Client: How does a binder grip a surface made largely of small or greasy side chains and loop backbone, with only a few charges to pair with? That is the problem at this site on ribonuclease VapC from Streptomycetaceae.

The target sequence is: MIVADYLIDTSAVRRLLRDTALVLPWHASVEAGLVGVCPITELEILRSARNSGEAAHLDDWLGNLYLPYETDERDIRRARAVQRKLTHTGGHRAPGPSDLIIAATAERHRLALLHDDNDFEAIAKVTGQPLARVTGSLP

The starting design, a helical minibinder of 87 residues, is: DFREQLEELREQIAELRGAPVDDDTFEEIRQVVRELKRIRRELLRELEESDDPELEEIWEELEEAFEEKLEVAREFVRRYEAQLRAQ

Folding the sequences together gives this model.
């Protein structure tokens, strides 16, 4: 079922939490239910919590704003294949595992990846998947 | 009944086309999304327990409602962004 346009990654979630005025069009898109989130991003955001009360609040907040998209073993396999290609093309700053898995999840679900991290641009040069930077204009 | 609930939501979605760009409209869109998500969860539970072909038809109608909501939300956000830039 296709119920969103974008899958948001950790960098963009953090940017929206930090910069309410600078990224207003994406705040509107999130509130209008256009953006999904996967478990890797959820785990990374919840890891930022300083205590269990903050973790519960962040968990509720994520569930209220974002549509859930699953990650599974196919995304792990795709992430490894992409990592191999990036390594062999001479990329010096390989994207981390979380970025690779989130990108693979977005690719499999046919969602544009909403991000604020140049590592996704390197990934997309390999995969051709659509991207949107949270500091940019809506497409 | 799922069909009746979906029909009411699809009518609400249609009424949101061209709605004023304001906080009340945002809240209505969020409410529609919450209700669609609730129906989805309940329908998935029923599909795990039953082979009823009527439930599969309702699932297709749910997909259509989500697509209609998506179109309305895209247009609303475009108008919202344009309004902000004019200021």
């Amino acid at each position: 079922m296709i119920v969103a346009d974008y899958l948001i990654d950790t960098s963009a979630v953090r940017r929206l939490l930090r910069d309410t005025a600078l990224v207003l069009p994406w705040h509107a898109s999130v509130e209008a239910g256009l953006v999904g989130v996967c478990p890797i991003t959820e785990l990374e955001i919840l890891r930022s919590a300083r205590n269990s009360g903050e973790a519960a609040h962040l968990d509720d907040w994520l569930g209220n704003l974002y549509l859930p998209y699953e990650t599974d073993e196919r995304d792990i396999r795709r992430a490894r294949a992409v990592q191999r290609k990036l390594t062999h093309t001479g990329g010096h700053r390989a994207p981390g595992p979380s970025d690779l898995i989130i990108a693979a999840t977005a690719e499999r679900h046919r969602l544009a990846l909403l991000h604020d991290d140049n590592d996704f641009e390197a990934i997309a040069k390999v995969t051709g998947q659509p991207l949107a930077r949270v500091t940019g204009s809506l497409p | 009944d799922f069909r009746e609930q979906l029909e009411e939501l699809r009518e609400q979605i249609a009424e949101l086309r061209g709605a004023p760009v304001d906080d009340d409209t945002f809240e209505e869109i969020r409410q529609v999304v919450r209700e669609l998500k609730r129906i989805r969860r309940e329908l998935l539970r029923e599909l795990e327990e039953s082979d009823d072909p009527e439930l599969e038809e309702i699932w297709e109608e749910l997909e259509e409602a989500f697509e209609e909501k998506l179109e309305v939300a895209r247009e609303f956000v475009r108008r919202y962004e344009a309004q902000l830039r004019a200021q």

Consultant: The binder lays its second and third helices against the site. Every structure and every change in binding here is computed, not measured. Each mutant is compared with the baseline, the best design up to that point.

Client: Binder Phe26 rests on the target's Ala28 and Glu31, and binder Glu81 on its Leu138. Is the mutant with Phe26Ile and Glu81Phe a stronger binder than the baseline?

Consultant: No, it is predicted to be weaker. It has no reliable docked position, so new contacts cannot be read and neither substitution can be singled out.

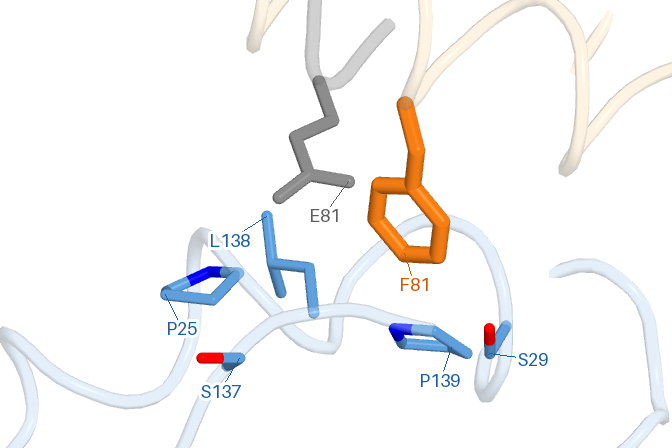
Binder Glu81Phe near the target's Pro25, Ser29 and Leu138, with the old side chain gray, the new one orange and target residues blue. These views use one predicted model apiece and draw its polar contacts as dashes; the description keeps to bonds found in a majority of the models.

Client: Binder Val33 only grazes the target's Ala32, Gly33 and Leu67, while binder Leu70 sits against its Val3, Ala4 and Leu34. Do Val33Met and Leu70Val together bind more tightly or more loosely?

Consultant: More loosely, by prediction. Met33 settles onto the target's Gly33 and Leu67, but Val70 keeps only Val3, and binder Lys37 and Glu63 lose packing too. Shortening position 70 may cost more than methionine adds, though the two are not separated.

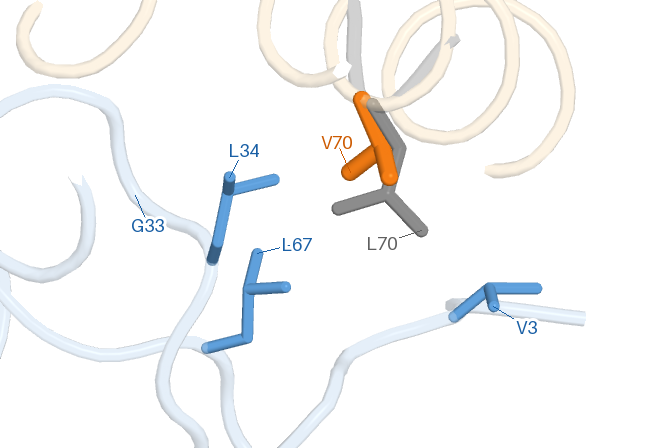
Binder Leu70Val, with the old binder laid onto the new pose, beside the target's Val3, Gly33, Leu34 and Leu67.

Client: Binder Arg30 lies along the target's Glu31 and forms a salt bridge with it. Would Arg30Gly be a gain or a loss?

Consultant: A predicted loss. Glycine hardly reaches Glu31, and binder Leu70 slips off the target's Ala4. In this baseline, nothing appears to make up for the missing charge pair.

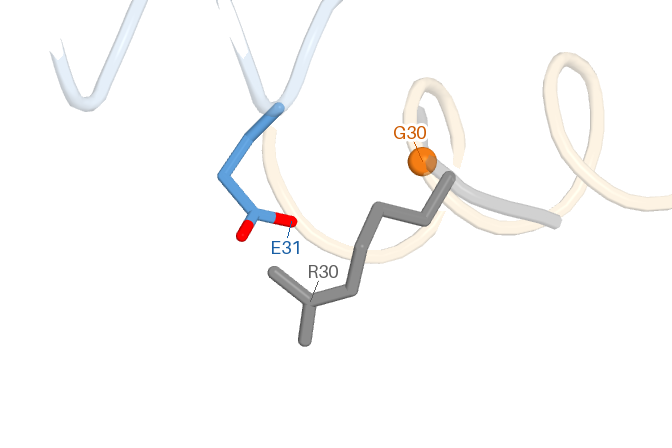
Binder Arg30Gly beside the target's Glu31.

Client: Binder Phe66 covers the target's Met1 and Val3. After Phe66Val, is binding more or less avid?

Consultant: Far less avidly bound, the model suggests, with no trustworthy placement. A short, branched valine probably cannot span the greasy surface that the ring covers.

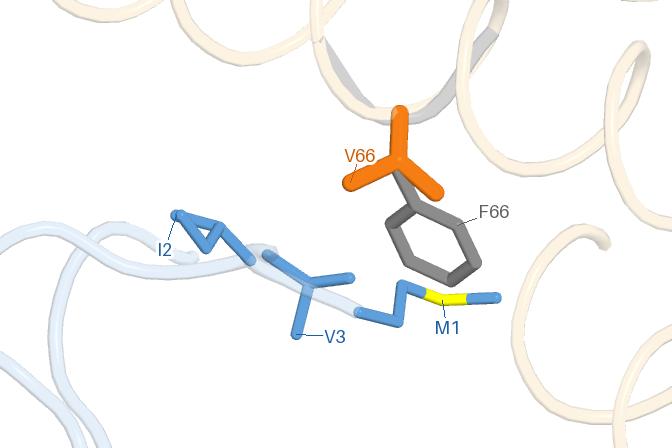
Binder Phe66Val, laid onto the earlier design's pose, near the target's Met1, Ile2 and Val3.

Client: Is Phe66Leu, replacing that same ring over the target's Met1 and Val3, stronger than the baseline?

Consultant: No, it is expected to be weaker, though less drastically than with valine. Its docking is also uncertain. The order suggests that hydrophobic size matters here, and perhaps the ring's flat face.

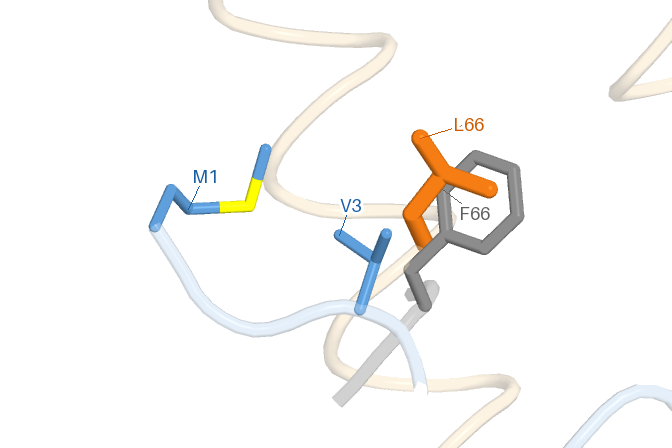
Binder Phe66Leu near the target's Met1 and Val3.

Client: Binder Arg40 leans on the target's Met1. Does Arg40Gln bind more tightly or more loosely?

Consultant: More loosely in the prediction, and without a settled pose. Glutamine is shorter and uncharged, so lost reach or charge could be responsible.

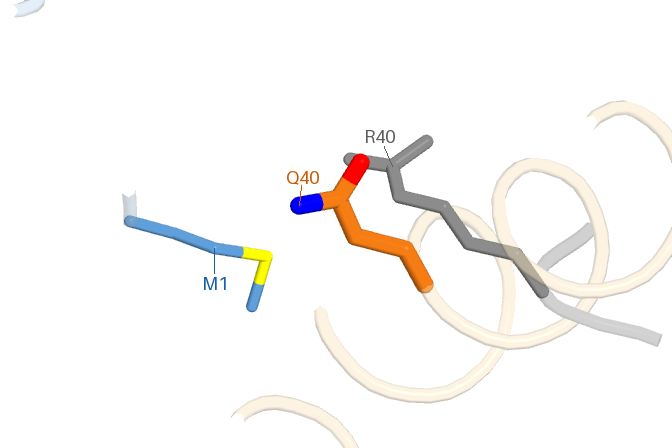
Binder Arg40Gln beside the target's Met1.

Client: Binder Glu67 just brushes the target's Ile2, and binder Ala73 nestles against its Ala32 and Leu34. Would Glu67Gln with Ala73Leu be a gain or a loss?

Consultant: A computed loss, with no dependable arrangement of the complex. Leucine may crowd a spot where a methyl group already makes contact, but the other substitution could contribute.

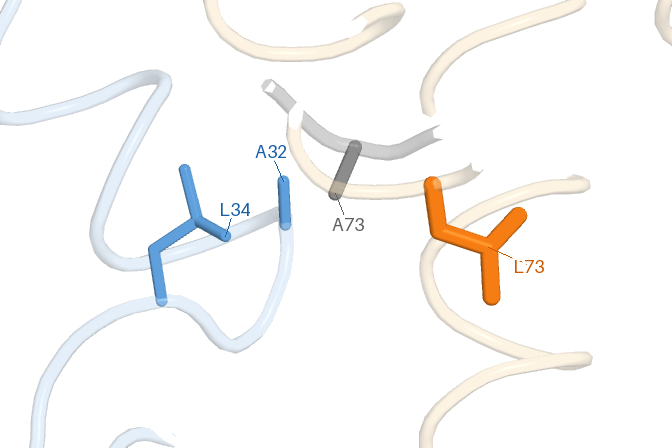
Binder Ala73Leu, laid onto the earlier design's pose, beside the target's Ala32 and Leu34.

Client: Binder Glu63 presses against the target's Met1. After Glu63Leu, does the binder hold on more or less avidly?

Consultant: Less avidly, the prediction says. Leucine still touches Met1, so the contacts do not explain the drop.

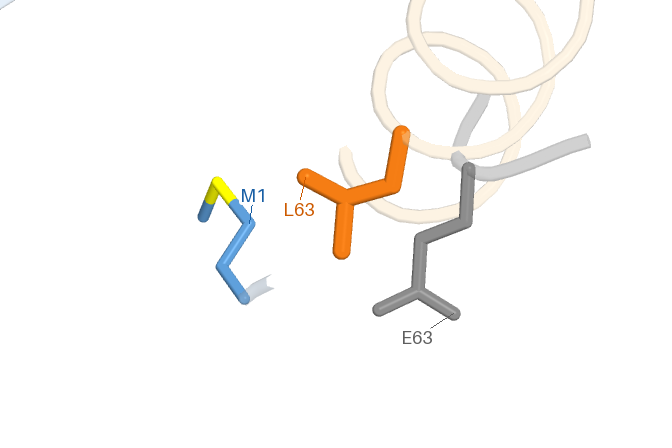
Binder Glu63Leu beside the target's Met1.

Client: Binder Lys37 donates a hydrogen bond to the backbone of the target's Gly63 and lies against its Leu67. Is Lys37Leu a stronger binder?

Consultant: Yes, it is predicted to be stronger, and it becomes the baseline. Leu37 gives up the hydrogen bond but keeps the Leu67 contact, and binder Arg34 now meets the target's Asn64. Leucine probably suits that greasy neighbor because it packs there without pulling a charge away from water.

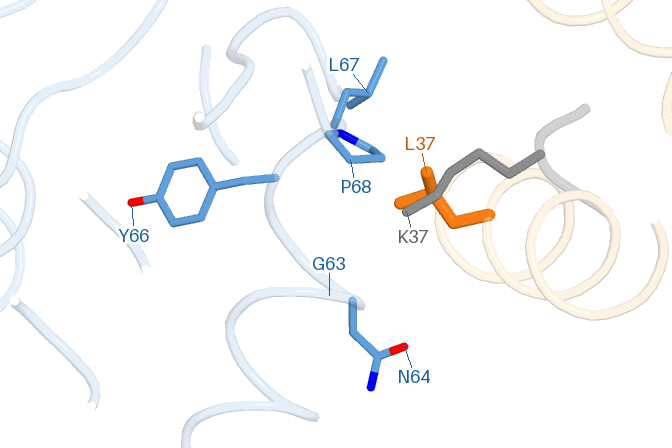
Binder Lys37Leu among the target's Gly63, Asn64, Leu67 and Pro68.

Client: Binder Val77 sits on the target's Leu34. Does Val77Ser bind more tightly or more loosely than this new baseline?

Consultant: Much more loosely, as modelled, and no convincing pose emerges. Serine likely removes hydrophobic cover from Leu34 and puts a hydroxyl in a nonpolar spot.

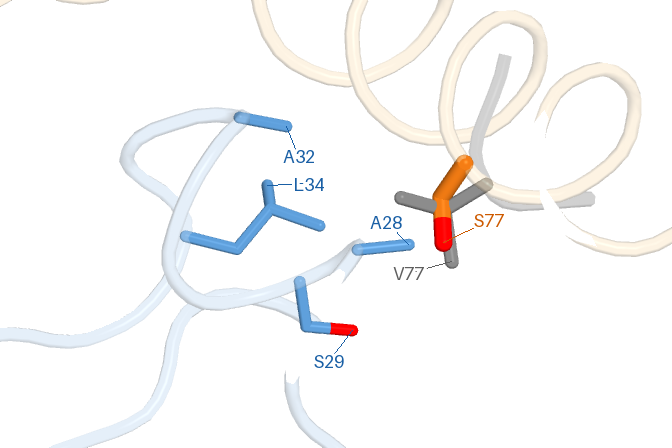
Binder Val77Ser near the target's Ala28, Ser29, Ala32 and Leu34.

Client: With Leu37 in place, binder Arg40 only skims the target's Met1 and Pro68. Would Arg40Gln be a gain or a loss now?

Consultant: A predicted loss again. Glutamine skims the same two residues, and binder Val77 even picks up the target's Ala28, so the contacts leave this result unexplained.

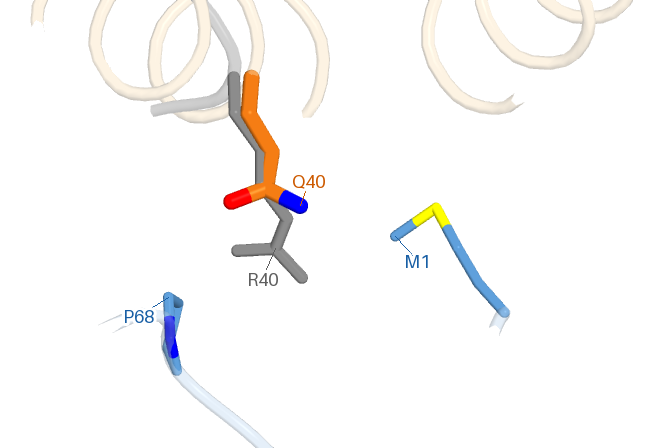
Binder Arg40Gln near the target's Met1 and Pro68.

Client: Binder Phe26 still rests on the target's Ala28 and Glu31. After Phe26Leu, does it bind more or less avidly?

Consultant: More avidly, according to the model, so Leu26 joins Leu37 in the baseline. Leucine keeps Ala28 and releases Glu31, while binder Lys69 gains a hydrogen bond to the backbone of the target's Ala32. A smaller hydrophobic side chain may let the helices seat better, although size alone may not be enough, since the earlier pair containing Ile26 fared worse.

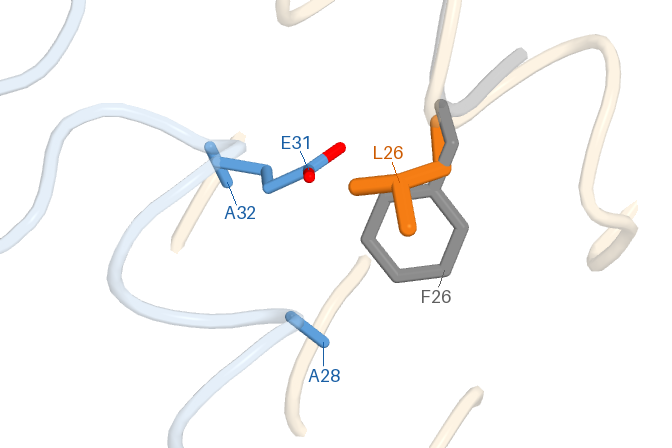
Binder Phe26Leu beside the target's Ala28, Glu31 and Ala32.

Client: Binder Lys69 now hydrogen bonds to the backbone at the target's Ala32 and Gly33, and binder Val77 touches its Ala28, Ser29 and Leu34. Is the mutant with Lys69Leu and Val77Thr stronger?

Consultant: No, it is predicted to be far weaker, and its placement is unreliable. Leucine's side chain cannot donate those hydrogen bonds, and threonine, like serine, brings a hydroxyl to position 77. Either or both could be the cause.

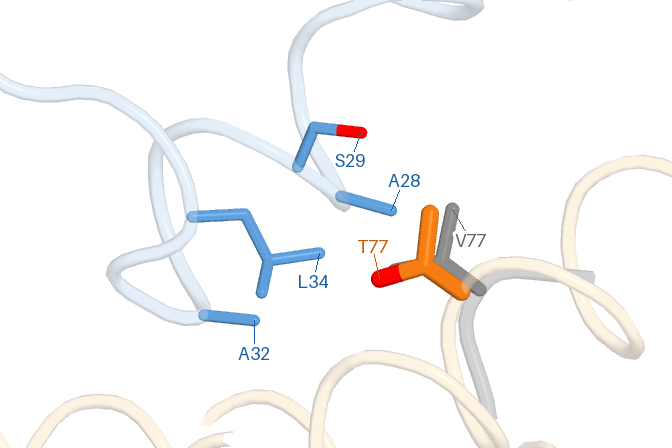
Binder Val77Thr near the target's Ala28, Ser29, Ala32 and Leu34.

Client: Binder Leu26 contacts the target's Ala28, while binder Glu81 is at the fringe of its Pro25, Ser29 and Leu138. Do Leu26Arg and Glu81Ala together bind more tightly or more loosely?

Consultant: Much more loosely, by prediction. Arg26 forms a salt bridge with the target's Glu31 but leaves Ala28, and Ala81 only grazes Leu138. Binder Val33 gains contact with the target's Ala32. An exposed charge pair may be poor payment for lost hydrophobic packing, though the alanine could share the blame.

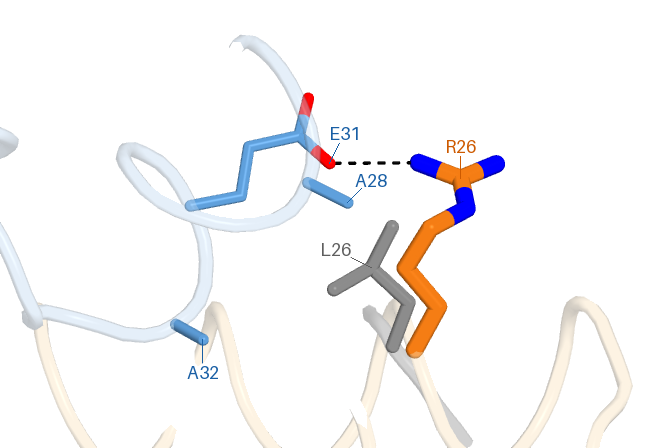
Binder Leu26Arg beside the target's Ala28, Glu31 and Ala32.

Client: In the current baseline, binder Arg40 lies against the target's Ile2 and Pro68. Would Arg40Lys be a gain or a loss?

Consultant: An expected loss. Lysine finds no lasting contact, and the interface shifts. Binder Leu26, Arg30 and Trp59 gain contacts, but Leu37 leaves the target's Asn64, and binder Arg41 and Glu63 lose hydrogen bonds to the target's backbone. Since lysine and glutamine both fall short, arginine's length and broad tip may matter more than charge alone.

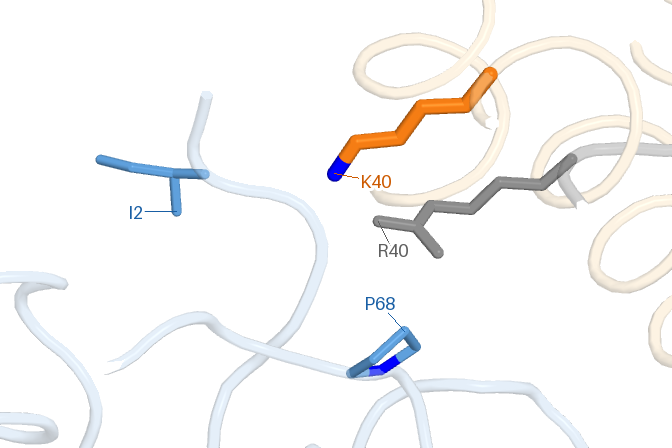
Binder Arg40Lys near the target's Ile2 and Pro68.

Client: Binder Arg30 now touches the target's Glu31 without a salt bridge. Binder Glu63 lies against the target's Met1 and hydrogen bonds to its backbone. After Arg30Gly and Glu63Met together, is binding more or less avid?

Consultant: More avid, the prediction indicates, and both substitutions enter the baseline. Gly30 has little contact with Glu31, while Met63 stays against Met1 without the hydrogen bond. Flexible methionine may fit there in a way leucine does not, and Arg30 may be cheaper to lose once its salt bridge is gone. Neither is tested alone in this background, so the credit cannot be divided.

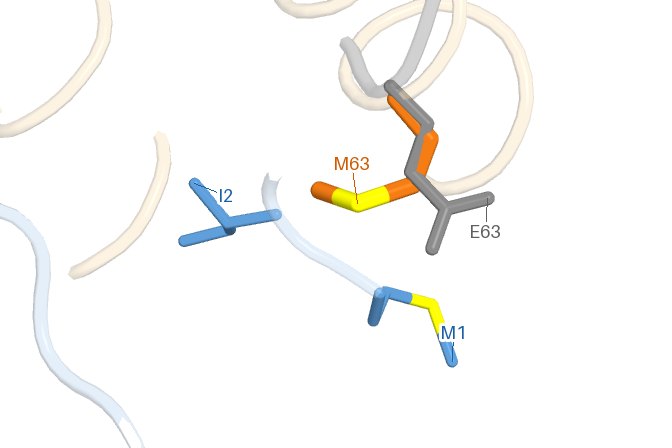
Binder Glu63Met beside the target's Met1 and Ile2.

Client: Which design is best overall?

Consultant: That one, carrying Phe26Leu, Arg30Gly, Lys37Leu and Glu63Met. It is predicted to bind far better than the starting design, with a confidently modelled interface.

Its sequence is: DFREQLEELREQIAELRGAPVDDDTLEEIGQVVRELLRIRRELLRELEESDDPELEEIWEELMEAFEEKLEVAREFVRRYEAQLRAQ

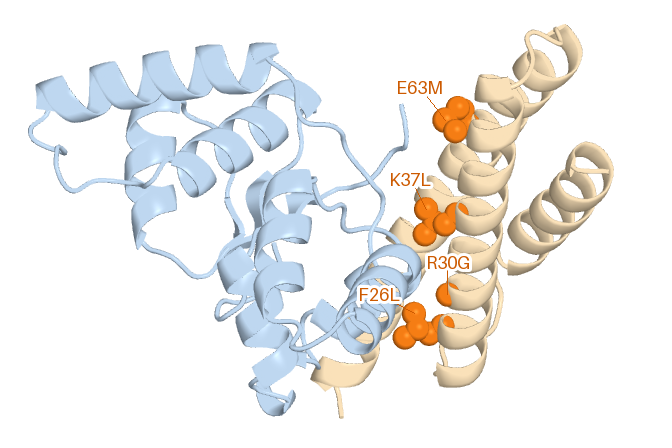
The whole final complex, with the target pale blue, the binder pale orange and the side chains that differ from the start as orange spheres.

Client: What does this target want from a binder?

Consultant: The predictions favor well-fitted hydrophobic side chains across both helices. On the second helix, that means Leu26 on the target's Ala28 and Glu31, and Leu37 on its Asn64 and Leu67. On the third, it means a large ring at position 66, now against the target's Leu67, and nonpolar Val77 over its Ala28, Ser29 and Leu34. Met63 on the target's Met1, Leu70 on its Val3 and Ala4, and small Ala73 on its Ala32 and Leu34 also belong, though that evidence comes from paired substitutions.

They also favor arginine at binder position 40, beside the target's Pro68. In the final model, binder Lys69 bonds to the backbone of the target's Ala32 and Gly33, and binder Arg34 and Arg74 pair with its Glu31 and Asp5, although none of those three is tested alone.

The predictions argue against shrinking binder Phe66, putting a hydroxyl at position 77, or replacing Arg40 with lysine or glutamine. They also caution against assuming that a new salt bridge or a greasier side chain must help, or that a substitution's effect in one baseline settles its value in another.